How does an antibody grip a small protein surface where charged side chains, greasy patches and bare backbone sit side by side? Each needs a different kind of partner, and covering a polar group without offering it one has a cost. That is the problem posed by the sporulation protein Cse60 from Bacillales. All the structures and binding effects here are computed estimates that only experiments could confirm.

Target sequence: MIQVKEFVDADNSYAENKANEFLAGLREEQVVNICYGSVVKSSRDGAEHQRSSILVVYKTNEGQ

Starting antibody Fv: VH: QVQLQQSGPRLVRPSQTLSLTCAISGDSVSRTGNAWSWIRQSPSRGLEWLGRTLYKNSWVNEYAVSVKSRITVNPDTSRNQFTLQLNSVTPEDTALYYCARIDILELPGAFDYWGQGTLVTVSS VL: QSALTQPASVSGSPGQSITISCTGTSSLDQGDDWVTWYQQHPDKAPKVLLYEDDKRYSGVSSRFSGSKSGNTASLTISGLQAEDQADYHCSSLAGPSRYVFGGGTKLTVL

Backbone model:
């Protein structure tokens, strides 16, 4: 079964750390795609900021 | 259910190698998505992650910077276990040692099963 | 890499709510890193309470809840009970595949 997991940057934080940790749990053949996008997220000062996101599209172990 | 059973000596002399074993039942050390770690606990330092091993397409290890020069974590698929070797120990390595698992896909960042703990004393 | 700071102790009376904080030491490293909370009773291994900041582990009472704002994560225990007396630890990523724990908080139920 194909699933997705989204990871979102903060202003001074890393979506890539969480994404890379999640990817460590997948065999390379389970990764269907890695998508990059942008989201708008409120910061601690209330302003809205454009943030990057990483979407991992992967096969579950059921699809092996 | 997953169970982690620890074994190994409880007294180690300074400058020697601390070696511990974690035997796994109810899961496989080589199952993709699982990471297998050693964590220690002492009154002065609290909980301290030491290192891990996991299998995805090959064995991948990662170690804490503080012990990287002295540590090895080895999987053993034939016995379904993994080991800690910590070289050149000093009394500051005295601690309660745990093995633990992360299910990376379902419970990312969470050590959900722990061994029973082994108190290791480093002294002459 | 970030260190995580927790208060050394907190206390509360049965039925009250208490909150335990877990703060990163650098605002540049704060954000959406996953925070995990553990409960540890004497002579036992830690048990997961919450993962991914605020998701309850299977079987954990809804009295336990989590939140994160800026570089501080919080564990809230409502309806405090005697069996909640334990040590509480937070953890987060210290980089891909690396982990760090807070110093721990001793909760006393008075």
């Amino acid at each position: 079964m194909i699933q997705v997991k989204e990871f979102v940057d903060a202003d001074n934080s890393y979506a890539e750390n969480k994404a890379n940790e999640f990817l460590a749990g997948l065999r390379e053949e389970q990764v269907v795609n890695i998508c990059y996008g942008s989201v708008v997220k409120s910061s601690r000062d209330g302003a809205e900021h454009q943030r990057s996101s990483i979407l991992v599209v992967y096969k579950t172990n059921e699809g092996q | 259910q997953v169970q982690l059973q620890q074994s190994g000596p409880r007294l180690v002399r300074p400058s020697q190698t601390l070696s511990l074993t974690c035997a796994i039942s109810g899961d496989s050390v080589s199952r993709t998505g699982n990471a297998w770690s050693w964590i220690r606990q002492s009154p002065s330092r609290g909980l301290e992650w030491l290192g891990r091993t996991l299998y995805k397409n090959s064995w991948v290890n990662e170690y804490a910077v503080s012990v990287k020069s002295r540590i090895t974590v080895n999987p053993d698929t034939s016995r379904n276990q993994f080991t800690l070797q910590l070289n050149s120990v000093t009394p500051e390595d005295t601690a309660l040692y745990y093995c633990a698992r992360i299910d990376i896909l379902e419970l990312p960042g969470a050590f959900d099963y722990w061994g029973q703990g082994t108190l290791v004393t480093v002294s002459s | 890499q970030s260190a995580l700071t927790q208060p050394a102790s907190v206390s509360g009376s049965p039925g009250q709510s208490i909150t335990i904080s877990c703060t990163g030491t650098s605002s540049l490293d704060q954000g959406d890193d996953w925070v995990t909370w553990y409960q540890q009773h004497p002579d036992k291994a830690p048990k997961v309470l919450l993962y991914e900041d605020d998701k309850r582990y299977s079987g954990v009472s809804s009295r336990f809840s989590g939140s994160k704002s800026g570089n501080t994560a919080s564990l809230t225990i409502s309806g405090l009970q005697a069996e909640d007396q334990a040590d509480y630890h937070c953890s987060s990523l210290a980089g891909p595949s690396r982990y760090v724990f807070g110093g721990g908080t001793k909760l006393t139920v008075l």

Antibody residues are labelled VH or VL and numbered sequentially along each chain. The starting design sits on a target helix and the loop after it, with VL around target Lys18 and Glu21 and VH reaching from Glu21 to Glu29.

## Trial 1: VL S27L

In the event of VL S27L, affinity for the target is predicted to decrease. The serine, in CDR-L1, only grazes target Asn12, and the leucine variant has no reliable modelled pose. A greasy side chain may suit this polar edge poorly, though so faint a contact explains little. The starting design remains the current lead.

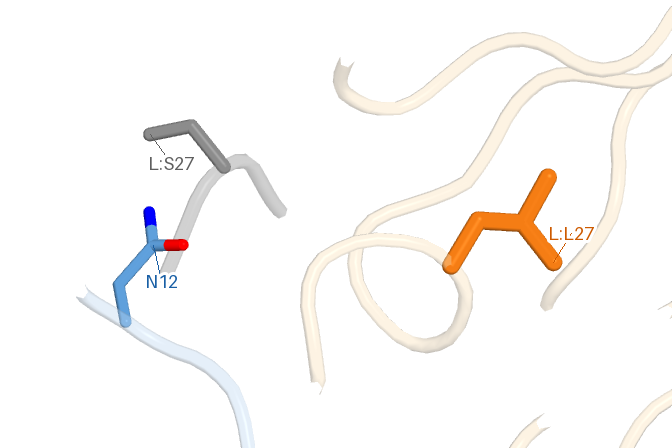
VL S27L is overlaid on the earlier pose near target Asn12, with the old side chain gray, the new one orange and the target blue. These views use one predicted model apiece and draw its polar contacts as dashes; the text goes by what most predictions agree on, which may be fewer bonds.

## Trial 2: VH I104L

Following VH I104L, the antibody is predicted to bind more strongly. This CDR-H3 residue still rests against target Ala24 and Gly25, but trades Phe22 for Glu21. Leucine branches farther from its backbone than isoleucine, which may fit the helix surface better. Elsewhere, VL Leu93 loses touch with target Lys18, and the backbone of VL Ser97 loses its hydrogen bond to target Glu21. This variant becomes the current lead.

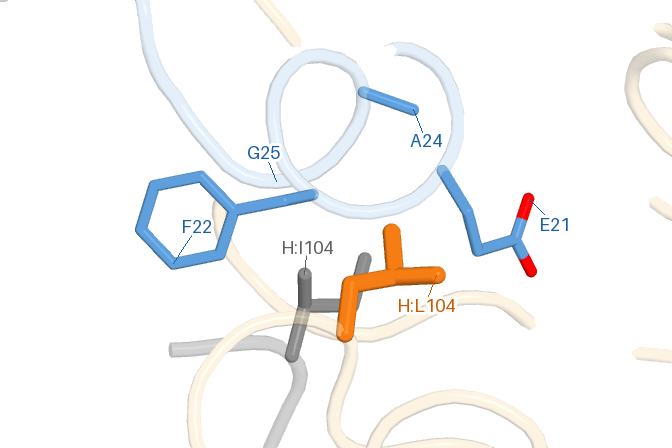
VH I104L is shown with target Glu21, Phe22, Ala24 and Gly25.

## Trial 3: VH L104A

If we introduce VH L104A, we can expect much looser binding. The variant cannot be placed on the target with confidence. A lone methyl group probably falls short of the surface that leucine covers across target Glu21, Ala24 and Gly25, so we keep leucine.

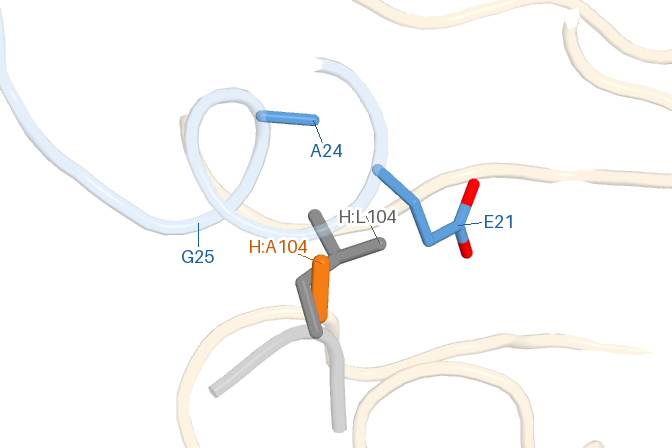
VH L104A is shown with target Glu21, Ala24 and Gly25.

## Trial 4: VH G33S

With VH G33S, predicted affinity drops sharply. The glycine in CDR-H1 makes a backbone-to-backbone hydrogen bond with target Gly25, which brings the chains very close. Serine gives no dependable pose. Even its small side chain may crowd that approach or alter the loop's shape, and glycine stays.

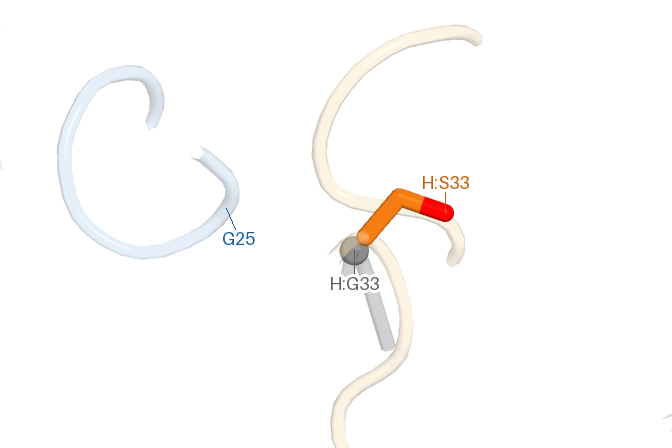
VH G33S appears beside target Gly25.

## Trial 5: VL L93R

Following VL L93R, the antibody is expected to bind more weakly. The CDR-L3 leucine lies against target Glu21, where arginine could in principle form a salt bridge, but no trustworthy arrangement emerges. Its length, or repulsion from nearby target Lys18, may be the obstacle. The change is dropped.

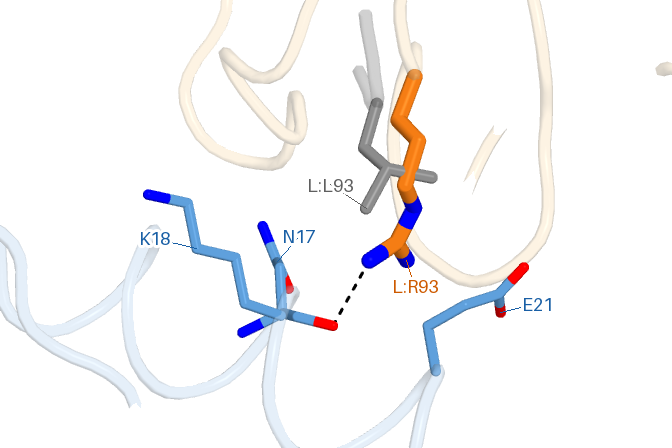
VL L93R is shown with target Asn17, Lys18 and Glu21.

## Trial 6: VH K56W

Introduce VH K56W, and the prediction is far looser binding. In the current lead, this CDR-H2 lysine hydrogen-bonds to the backbone of target Leu23 and Leu26 while leaning on Ala24 and Leu26. Its amino group suits the carbonyl oxygens exposed at the end of a helix. Tryptophan's placement is uncertain, but a rigid ring probably cannot reach them in the same way. Lysine stays.

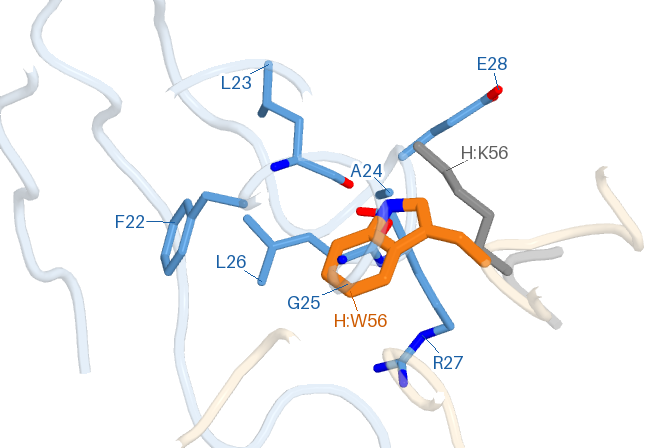
VH K56W is overlaid on the earlier pose beside target Phe22 through Glu28.

## Trial 7: VH L104R

In the event of VH L104R, affinity is expected to fall steeply. Leucine's contacts with target Glu21, Ala24 and Gly25 give way to an unresolved pose. Any attraction to the glutamate is probably outweighed by the cost of fitting a long, charged group into a snug spot. The current lead stands.

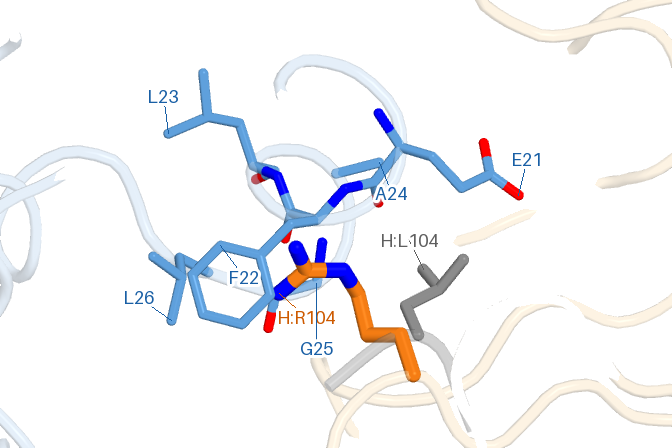
VH L104R is overlaid on the earlier pose beside target Glu21 through Leu26.

## Trial 8: VL L93Y

Following VL L93Y, modelled binding is weaker. It is unclear how the variant would dock, and so whether anything replaces leucine's contact with target Glu21. Since arginine also loses here, limited room is a simpler inference than charge alone. We retain leucine.

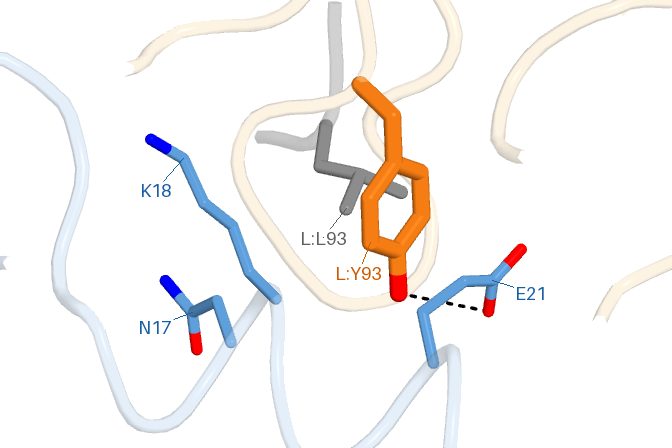
VL L93Y is shown with target Asn17, Lys18 and Glu21.

## Trial 9: VH N57H

If we introduce VH N57H, we see much looser predicted binding. This CDR-H2 asparagine touches target Arg27 and hydrogen-bonds to Glu29 and the backbone of Glu28. Histidine yields no convincing complex, perhaps because its ring cannot reproduce the compact amide's bonding geometry. Asparagine stays.

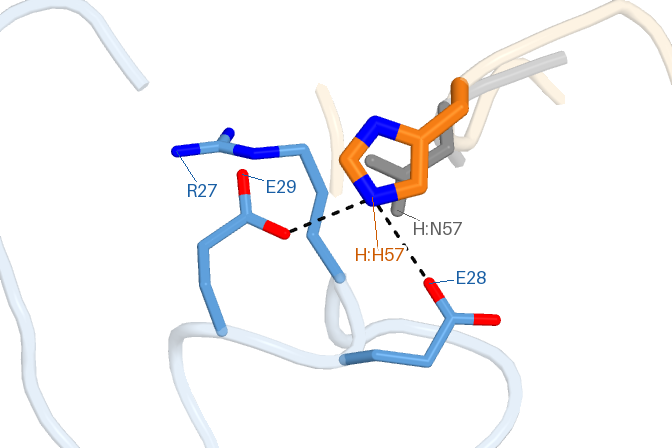
VH N57H is shown with target Arg27, Glu28 and Glu29.

## Trial 10: VH K56I

With VH K56I, computed affinity decreases greatly, and the binding mode becomes uncertain. Isoleucine offers hydrocarbon for target Ala24 and Leu26, but its side chain cannot make lysine's hydrogen bonds. Together with tryptophan, this suggests that the position needs a flexible reach and a polar tip. The change is set aside.

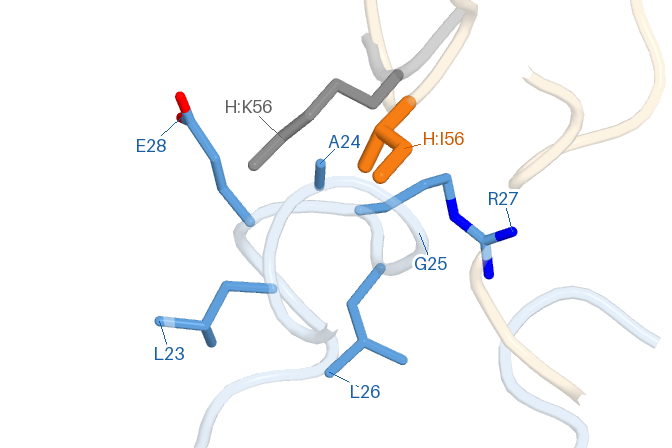
VH K56I is overlaid on the earlier pose beside target Leu23 through Glu28.

## Trial 11: VH L104N

Following VH L104N, the antibody is predicted to bind far more weakly, with no well-defined pose. Asparagine resembles leucine in outline, but burying its amide against target Ala24 and Gly25 probably sacrifices bonds to water for little return. Shape alone seems insufficient, and leucine remains.

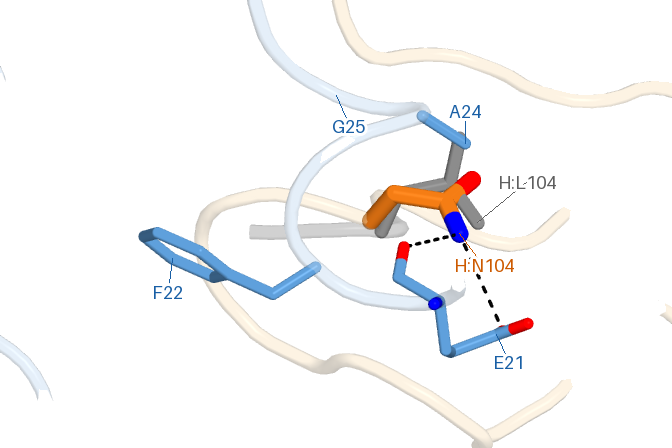
VH L104N is shown with target Glu21, Phe22, Ala24 and Gly25.

## Trial 12: VL S97A

If we introduce VL S97A, we can expect tighter binding. In the current lead, this CDR-L3 serine only brushes target Glu21. With alanine, the backbone hydrogen bond to Glu21 returns, although one between the backbone of VL Gly70 and target Asn12 disappears. Removing the hydroxyl may let the loop settle more favorably. This becomes the current lead, with VH I104L carried along.

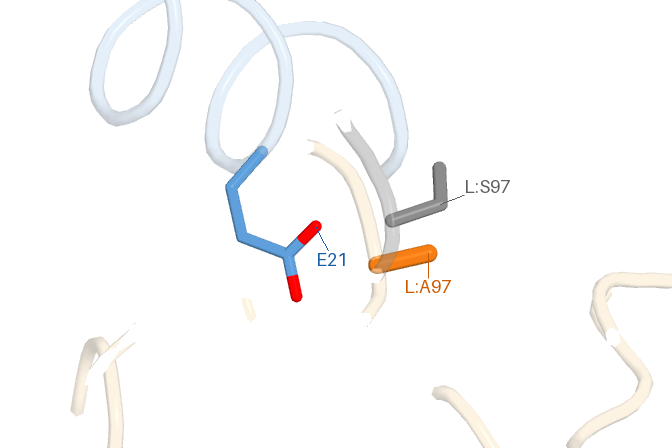
VL S97A appears beside target Glu21.

## Trial 13: VH R52L

In the event of VH R52L, predicted affinity plunges. The CDR-H2 arginine forms a salt bridge with target Glu21, which leucine cannot do. The variant has no reliable pose, plausibly because the glutamate would be enclosed without its countercharge. We keep arginine.

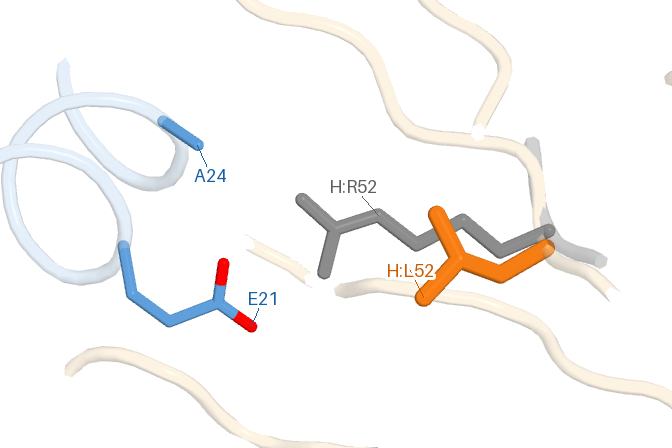
VH R52L is overlaid on the earlier pose beside target Glu21 and Ala24.

## Trial 14: VL D32Y

Following VL D32Y, the antibody is predicted to bind far more strongly. The CDR-L1 aspartate touches target Ala10 and uses its backbone to hydrogen-bond with Lys18. Tyrosine instead pairs backbone to backbone with target Asn12.

Its neighbors join in: the backbone of VL Gln30 bonds to target Asn17, and VL Asp33 bonds to the backbone of target Tyr14. VH Lys56 picks up packing against target Leu26, while VL Leu93 leaves target Glu21. The benefit may therefore come from a reseated loop more than from the aromatic ring itself. The change joins the current lead.

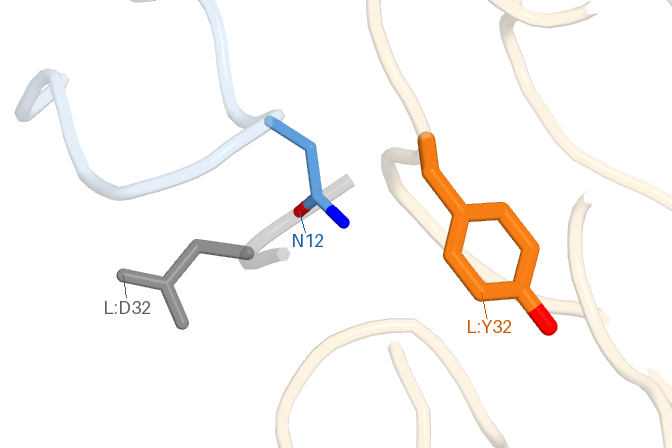
VL D32Y appears beside target Asn12, with the old binder overlaid on the new pose.

## Trial 15: VH L54D

Introduce VH L54D, and modelled binding is much looser. The CDR-H2 leucine makes only glancing contact with target Ala24, and the aspartate variant cannot be confidently positioned. The contacts do not explain so large a loss, although a new charge might disturb the loop carrying VH Arg52, Lys56 and Asn57. Leucine stays.

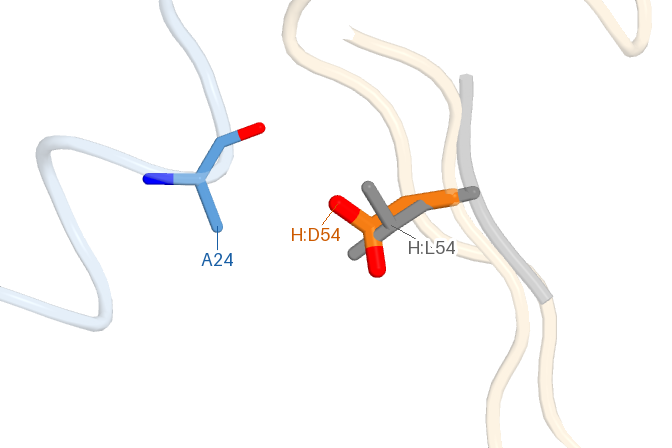
VH L54D is overlaid on the earlier pose beside target Ala24.

## What Cse60 wants from a binder

The best design overall combines VH I104L, VL S97A and VL D32Y, and is predicted to bind far more strongly than the start.

Final sequence: VH: QVQLQQSGPRLVRPSQTLSLTCAISGDSVSRTGNAWSWIRQSPSRGLEWLGRTLYKNSWVNEYAVSVKSRITVNPDTSRNQFTLQLNSVTPEDTALYYCARIDLLELPGAFDYWGQGTLVTVSS VL: QSALTQPASVSGSPGQSITISCTGTSSLDQGYDWVTWYQQHPDKAPKVLLYEDDKRYSGVSSRFSGSKSGNTASLTISGLQAEDQADYHCSSLAGPARYVFGGGTKLTVL

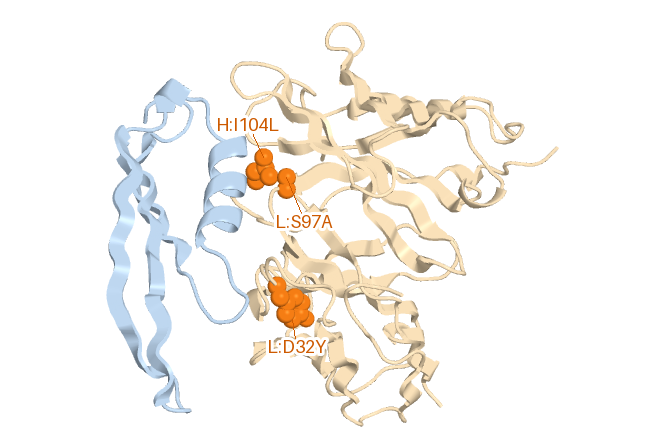
The final complex shows the target in pale blue and the antibody in pale orange, with side chains that differ from the start as orange spheres.

The predictions favor polar partners for the target's charges and exposed backbone. Target Glu21 takes a salt bridge from VH Arg52 and a hydrogen bond from VL Tyr99. Farther along, the flexible amine of VH Lys56 and the compact amide of VH Asn57 meet the target backbone. Around target Gly25, the preference is for close fit, with glycine at VH 33 and a medium-sized hydrophobic residue at VH 104, where leucine does best of those tried.

On the VL side, the predictions favor leucine over larger residues at 93, alanine over serine at 97, and tyrosine over aspartate at 32, with CDR-L1 hydrogen-bonding along target Asn12 to Lys18. They argue against replacing the polar anchors with greasy groups or rings, enlarging VH Gly33, making VH 104 small or polar, and placing aspartate at VH 54 or leucine at VL 27.